# Shaping a minibinder against a DUF5615 protein

The binder covers a mixed surface on a bacterial DUF5615 domain-containing protein: a helix bearing arginines, a tyrosine and a leucine, with hydrophobic strand residues and polar loops nearby.

Target sequence: MLSLYFDEDSMDQALIIALRARGVDVISAADAEMLGVSDLEQLDYAKSQKRVLFSFNRRDFYRLHGQYLAKGKSHQGIILAKQQRYSIGQQLRQVLEVLNSKSEATMINNIVFLS

The starting binder, a helical protein of 65 residues: SENEMFLRAMFYKLMSFTAEQAKEFDFDKFEEFLDEFEDEFTEEEKKLRKKLAKEYREKVKKLNQ

Folding the sequences together gives this model.
């Protein structure tokens, strides 16, 4: 099962707790002492930990993804979600579907857009 | 521009997909994502998006038969 890193802007404790209750290995920017760190540094940190980055900051991370592709730079995968669109239960199901259908190899340098 | 760079880099990768990779990629979700930001695109970027999306859909048709 994929391991997750929740960036600083996306540390939703209810979602993190729910994922952990389902046995998902999740750390946040706070857990990793990465508060105040740039999006680029967080993405590289997630890669160093072999974790897929989860964020509500769709704009910054989709652009960073494009920069990585253009430069041939690698990341461990990105999941982008919409904040305040869905209940925690709905968000949990969407994330679990990704974790159940994607492998580490499939997620490398890839981006998943949740509704 | 950053929008043009993203579009070209992303579609360059999509155009390299095998049939299996294309099946696993939800292009309709990606299009919905692009719709969210299209009002920030220049007219040239909108035209580029349309051109690249058309090329990708044609590729997927060929991959399927």
């Amino acid at each position: 099962m994929l391991s997750l890193y929740f960036d600083e802007d996306s540390m939703d404790q209810a979602l993190i707790i729910a994922l952990r209750a389902r046995g998902v290995d999740v750390i946040s920017a706070a857990d990793a002492e990465m508060l105040g760190v740039s999006d680029l540094e967080q993405l590289d940190y997630a890669k160093s930990q072999k974790r897929v980055l989860f964020s509500f900051n769709r704009r910054d991370f989709y652009r960073l993804h494009g920069q990585y592709l253009a430069k041939g730079k690698s990341h461990q995968g990105i999941i982008l979600a919409k904040q305040q669109r869905y209940s925690i239960g709905q968000q949990l199901r969407q994330v679990l579907e990704v974790l159940n259908s994607k492998s580490e190899a499939t997620m490398i340098n890839n981006i998943v857009f949740l509704s | 521009s950053e929008n043009e760079m993203f579009l070209r880099a992303m579609f360059y990768k999509l155009m390299s997909f095998t049939a299996e990779q294309a099946k696993e990629f939800d292009f309709d979700k990606f299009e919905e994502f692009l719709d969210e930001f299209e009002d920030e695109f220049t007219e040239e970027e909108k035209k580029l998006r349309k051109k690249l999306a058309k090329e990708y859909r044609e590729k997927v048709k060929k991959l399927n038969q």

Every structure and outcome here reflects a computed view of the interface, not a laboratory measurement. Each design modifies the best design so far, initially the starting binder. The binder residues discussed are numbered 40 or below, and the target residues 58 or above.

## 1. E24N+K29D

Would E24N+K29D strengthen the binder's grip? No, the predicted grip weakens. In the starting binder, the backbone of E24 hydrogen-bonds to target K102, and K29 to target S115. The variant cannot be placed reliably, so the fate of those bonds is unknown. Neither substitution is kept.

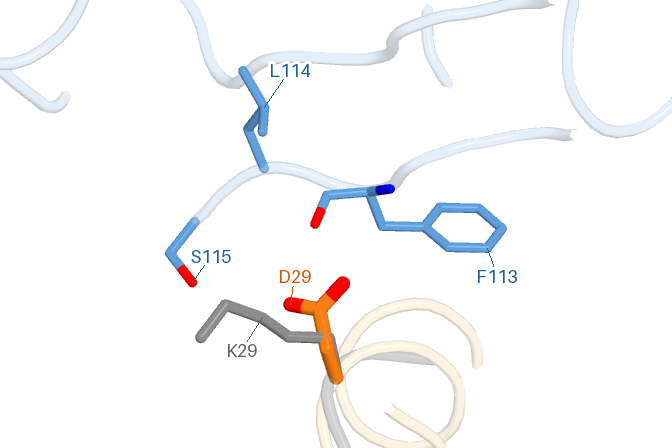
K29D, laid onto the earlier pose, with the old side chain gray, the new one orange and target F113, L114 and S115 blue. These views use one predicted model apiece and draw its polar contacts as dashes; some don't hold up in repeat predictions, and the text doesn't count them.

## 2. F37I

Does F37I weaken the interaction? No, the modelled interaction tightens greatly. On binder helix 3, F37 lies against target R58, R59 and Y62. Isoleucine keeps the latter two, while binder D39 gains a salt bridge to R59 and E40 packs against it. The smaller side chain may let these acids approach the arginine. F37I is carried forward.

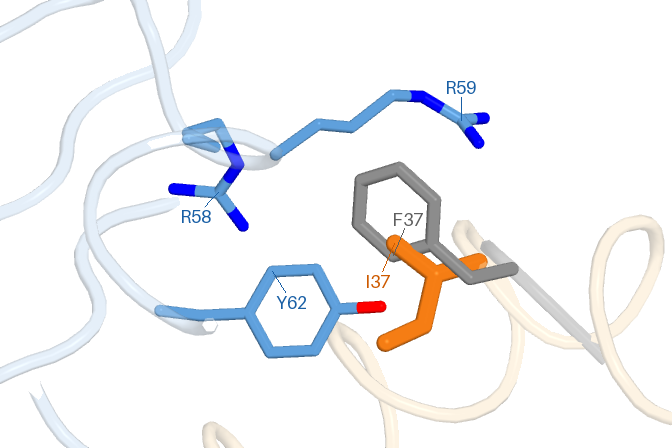
F37I beside target R58, R59 and Y62.

## 3. M10V+Y12K

Is M10V+Y12K bad news for binding? Yes, predicted binding suffers. From helix 1, M10 reaches target I111, whereas the shorter valine only grazes Y62, H65, G66 and L69. Binder E2 and N3 also lose hydrogen bonds. Position 12 makes no lasting contact in either form. The pair is dropped.

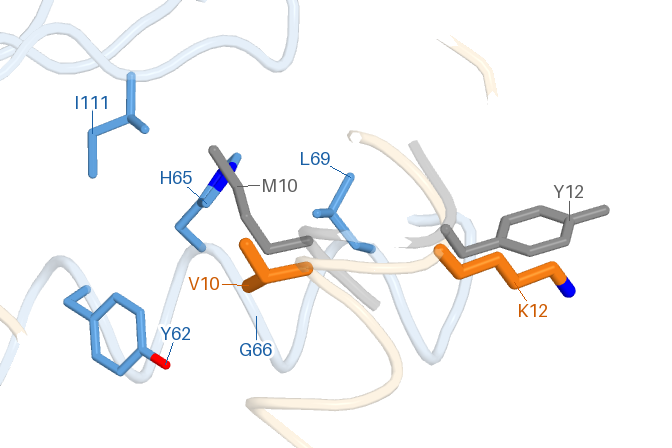
M10V+Y12K with target Y62, H65, G66, L69 and I111.

## 4. M10L+F30V

Does M10L+F30V weaken or strengthen the grip? It weakens it sharply in the prediction. Binder M10 and F30 cover the target's strand residues I111 and F113. Shorter replacements may fail to reach this hydrophobic patch, though no dependable pose emerges to show it. Both are discarded.

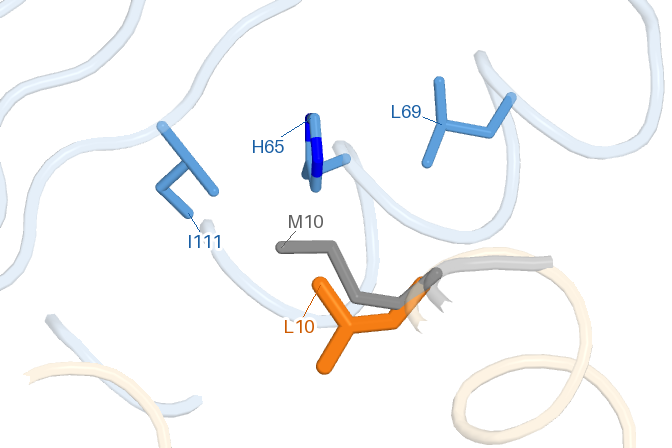
M10L, laid onto the earlier pose, near target H65, L69 and I111.

## 5. E36I+E40M

Does E36I+E40M reduce binding? Yes, computed binding falls steeply. On helix 3, E36 forms a salt bridge with target R58, and E40 with R59 and R63. The variant's placement is uncertain, but hydrophobic side chains cannot balance those positive charges, a likely reason for the loss. The glutamates stay.

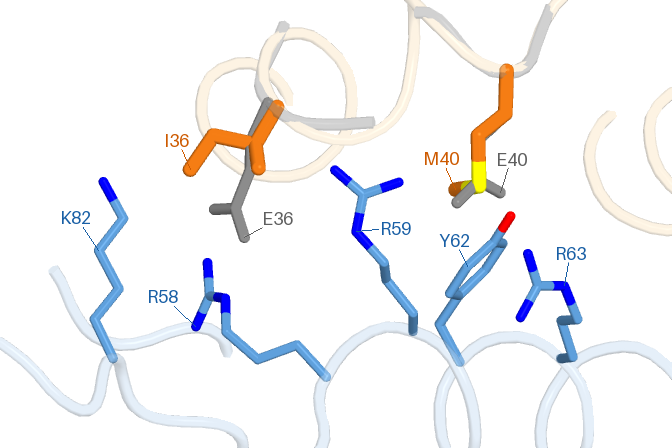
E36I+E40M, laid onto the earlier pose, with target R58, R59, Y62, R63 and K82.

## 6. M10V

Is M10V positive, negative or null for affinity? Strongly negative, by prediction. Valine again gives up target I111 for glancing contact with the target helix. Binder N3 loses its bond to Y62, M5 its packing against Q67, and D39 its salt bridge to R59. In this background, shortening residue 10 is harmful by itself, so M10 stays.

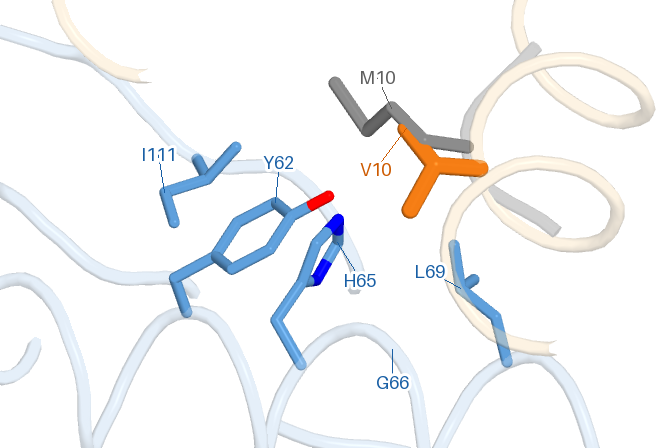
M10V among target Y62, H65, G66, L69 and I111.

## 7. K13M+F33K

Would K13M+F33K strengthen the grip? No, the expected grip is far weaker. Binder K13 rests against target L69 and hydrogen-bonds to N110 and the backbone of N109, while F33 sits among R58, Y62 and F113. The variant has no trustworthy pose. Losing the lysine's bonds or placing a positive charge near R58 could each hurt, and the pair is rejected.

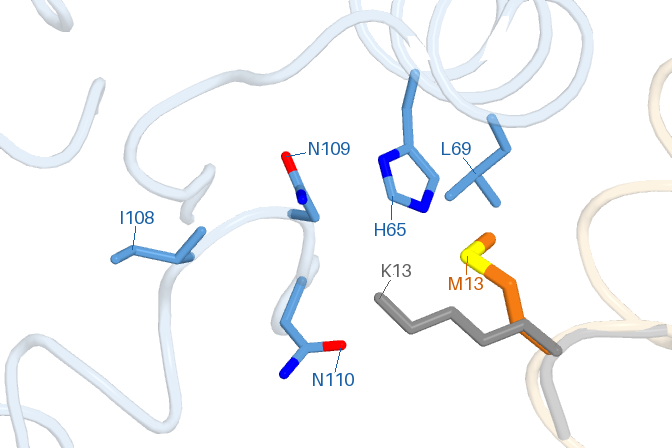
K13M, laid onto the earlier pose, near target H65, L69, I108, N109 and N110.

## 8. D39T+E40F

Does D39T+E40F weaken the interaction? Yes, the modelled interaction weakens greatly. Both binder acids pair with target R59, and E40 also with R63. Threonine makes no steady contact, and phenylalanine only packs against R59. Packing seems a poor exchange for charge pairing here, and the acids remain.

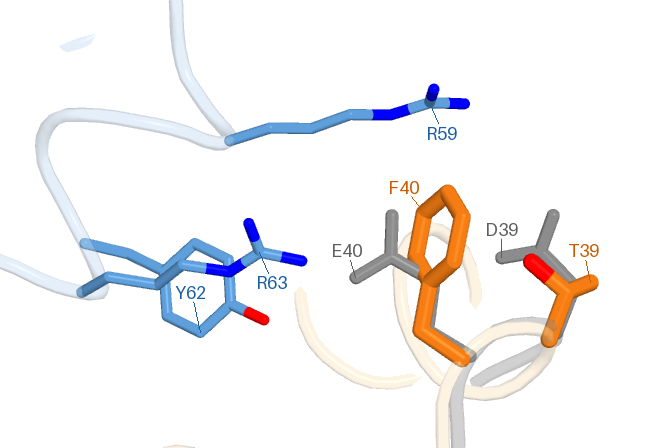
D39T+E40F facing target R59, Y62 and R63.

## 9. F6N+M10V

Is F6N+M10V bad news for binding? No, good news: predicted binding rises a great deal. On helix 1, N6 keeps the phenylalanine's contact with target Y62 and adds a hydrogen bond to the backbone of Q67. V10 still only skims the target, but binder F30 now reaches Y62 and F33 reaches R59.

Only F6N separates this from design 6, so it accounts for the gain when valine is present. Perhaps less bulk at position 6 lets the binder settle differently. Both substitutions are carried forward.

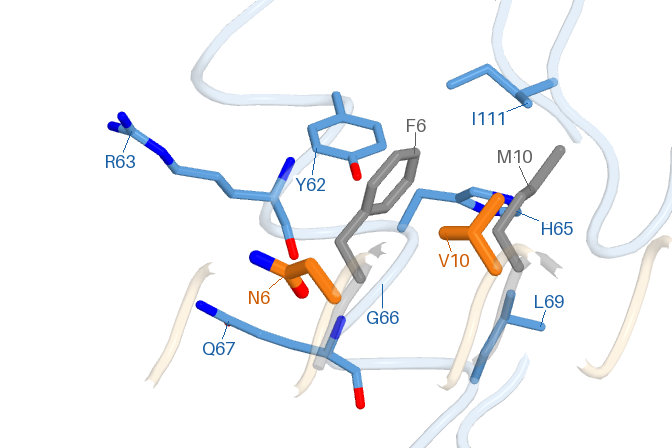
F6N+M10V with target Y62, R63, H65, G66, Q67, L69 and I111.

## 10. F17M+K29D

Does F17M+K29D weaken or strengthen the grip? Neither, the computed grip is essentially unchanged. Binder loop residue 17 loses a faint contact with target N110. Like the lysine, D29 lies against F113, and it hydrogen-bonds to S115 where the lysine packs. Charge reversal appears tolerable here, but the pair is not adopted.

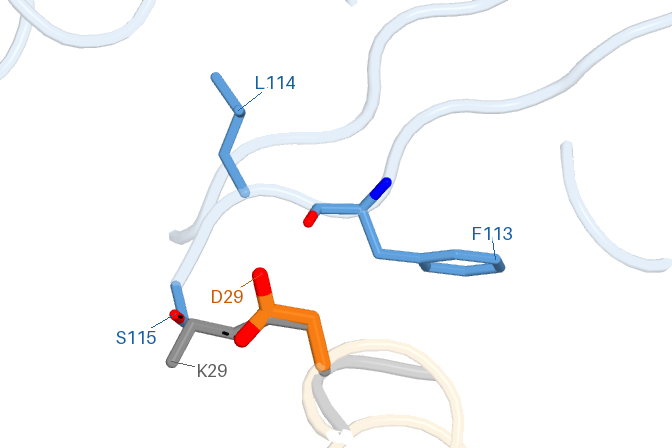
K29D beside target F113, L114 and S115.

## 11. N6D+E40S

Does N6D+E40S reduce binding? No, predicted binding holds. Binder D6 stays against target Y62 and trades the Q67 backbone bond for a salt bridge with R63. S40 replaces salt bridges to R59 and R63 with a hydrogen bond to R59. Both arginines still have polar partners, which may explain the balance. N6 and E40 stay.

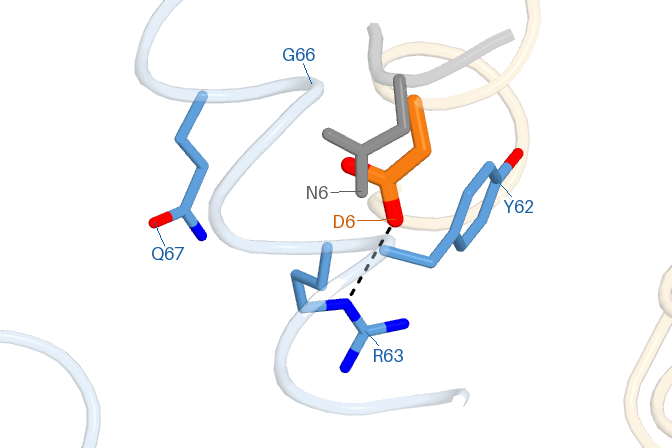
N6D near target Y62, R63, G66 and Q67.

## 12. K13R+F30I

Is K13R+F30I positive, negative or null for affinity? Negative, the prediction suggests. Binder R13 keeps target L69 and adds packing and a backbone hydrogen bond at N109. I30 keeps F113 but loses Y62. Removing a ring that spans both target aromatics may outweigh the gains, although the two effects cannot be separated. Neither is kept.

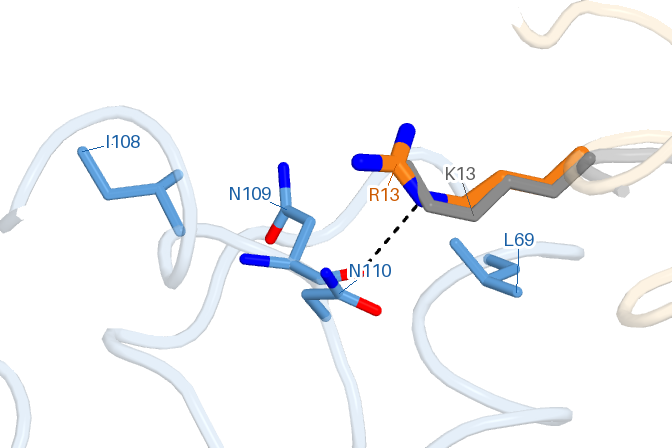
K13R near target L69, I108, N109 and N110.

## 13. F17M

Would F17M strengthen the grip? No, modelled binding stays roughly where it is. Binder F17 merely brushes target N110, and methionine finds no steady partner. Together with design 10, this suggests that the loop position contributes little. F17 remains.

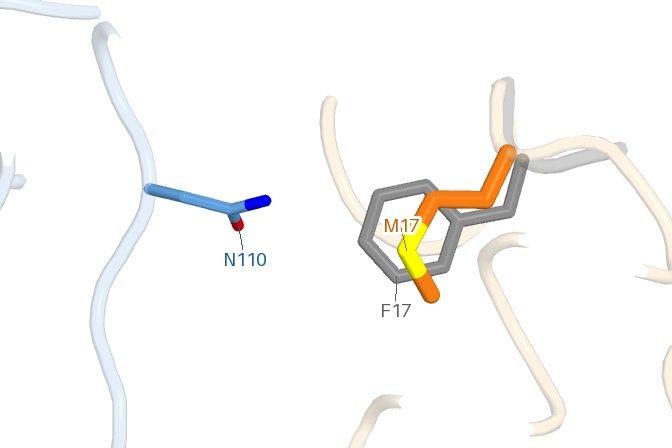
F17M near target N110.

## 14. F33I+E36W

Does F33I+E36W weaken the interaction? Yes, it is predicted to weaken severely. Binder F33 nestles among target R58, R59, Y62 and F113, while E36 forms salt bridges with R58 and K82. No reliable pose results, plausibly because a central ring and a complementary charge disappear together. The pair is set aside.

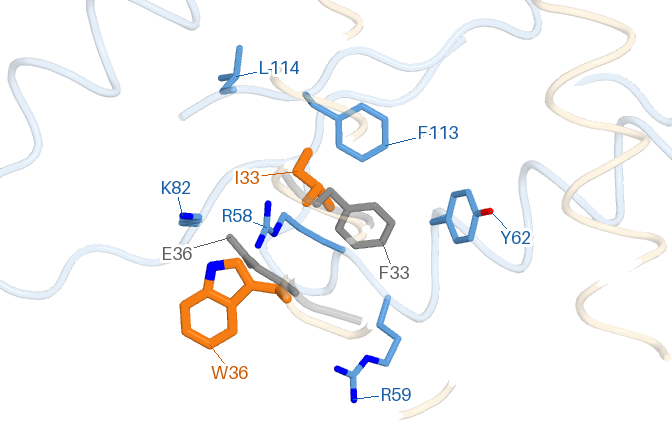
F33I+E36W, laid onto the earlier pose, with target R58, R59, Y62, K82, F113 and L114.

## 15. K13M+F33W

Is K13M+F33W bad news for binding? Yes, expected binding suffers badly. Binder K13 lies along target L69, and F33 fills the space by Y62 and F113. The variant cannot be positioned with confidence. Tryptophan may be too large, but K13M, shared with design 7, could also be responsible. Both are dropped.

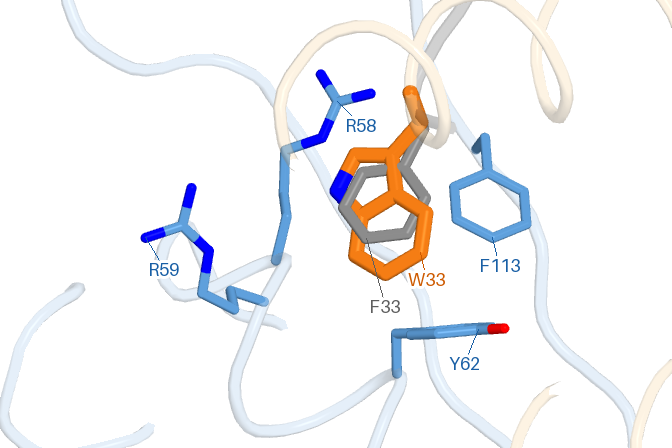
F33W among target R58, R59, Y62 and F113.

## 16. N6I+F30Y

Does N6I+F30Y weaken or strengthen the grip? It strengthens the predicted grip. Binder I6 gives up the Q67 backbone bond and fits against target Y62, R63 and G66. Y30 preserves the ring contacts with Y62 and F113 and adds a hydrogen bond to Y62. Binder V10 and L34 also close in on Y62, so fuller enclosure of that tyrosine may explain the gain. The pair is carried forward.

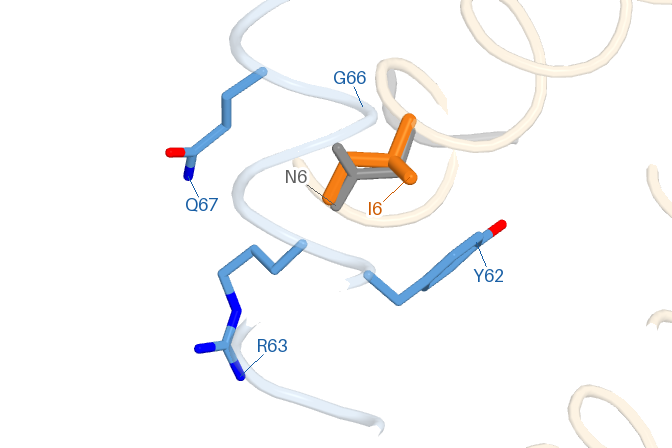
N6I beside target Y62, R63, G66 and Q67.

## 17. K13H+Y30F

Does K13H+Y30F reduce binding? No, computed binding holds. Binder H13 keeps target L69 and adds hydrogen bonds to N110 and the N109 backbone, while F30 keeps its packing but loses the bond to Y62. These changes may offset each other, or both may be minor. K13 and Y30 stay.

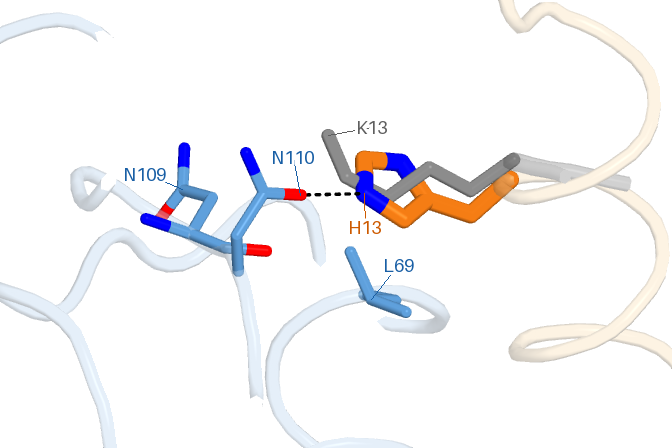
K13H near target L69, N109 and N110.

## 18. E2D+E24N

Is E2D+E24N positive, negative or null for affinity? Most likely null, as modelled. On helix 1, D2 preserves the glutamate's salt bridge to target R63 and hydrogen bond to Q67. On helix 2, N24 loses a salt bridge to K102 but keeps its backbone bond. The pair is not adopted. Both substitutions of design 1 thus appear tolerable in other settings, and the contacts leave that result unexplained.

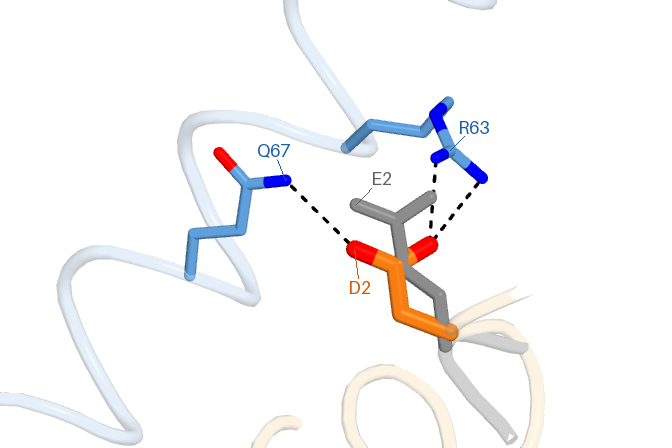
E2D beside target R63 and Q67.

## What this target wants

The best design overall is design 16. It differs from the start by F6I+M10V+F30Y+F37I and is predicted to bind far better, with a confidently modelled interface.

Its sequence: SENEMILRAVFYKLMSFTAEQAKEFDFDKYEEFLDEIEDEFTEEEKKLRKKLAKEYREKVKKLNQ

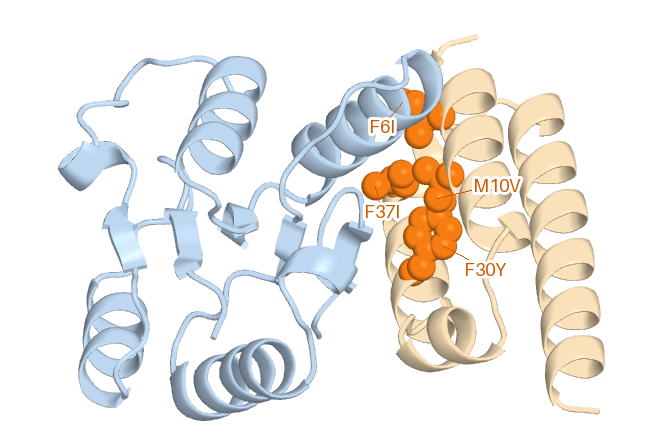
The final complex, with the target pale blue, the binder pale orange and side chains that differ from the start as orange spheres.

The predictions favor a binder that surrounds target Y62, using positions 6 and 10 on helix 1 and positions 30, 33, 34 and 37 on helix 3. Tyrosine or phenylalanine at 30 and phenylalanine at 33 bridge Y62 and F113, though the evidence for these rings comes from paired substitutions. Positions 6 and 37 do better with something smaller than phenylalanine, and isoleucine serves at both. Valine at 10 fares well only alongside a smaller residue 6.

Around this core, the predictions favor acids at binder positions 2, 36 and 40, facing target R58, R59, R63 and K82, although serine at 40 is tolerated with aspartate at 6. Lysine or histidine at 13 covers target L69, and positions 17, 24 and 29 allow some freedom in the later backgrounds. The changes to avoid are those that swap the helix 3 acids for hydrophobic residues, strip the rings from 30 or 33, or replace K13 and F33 together.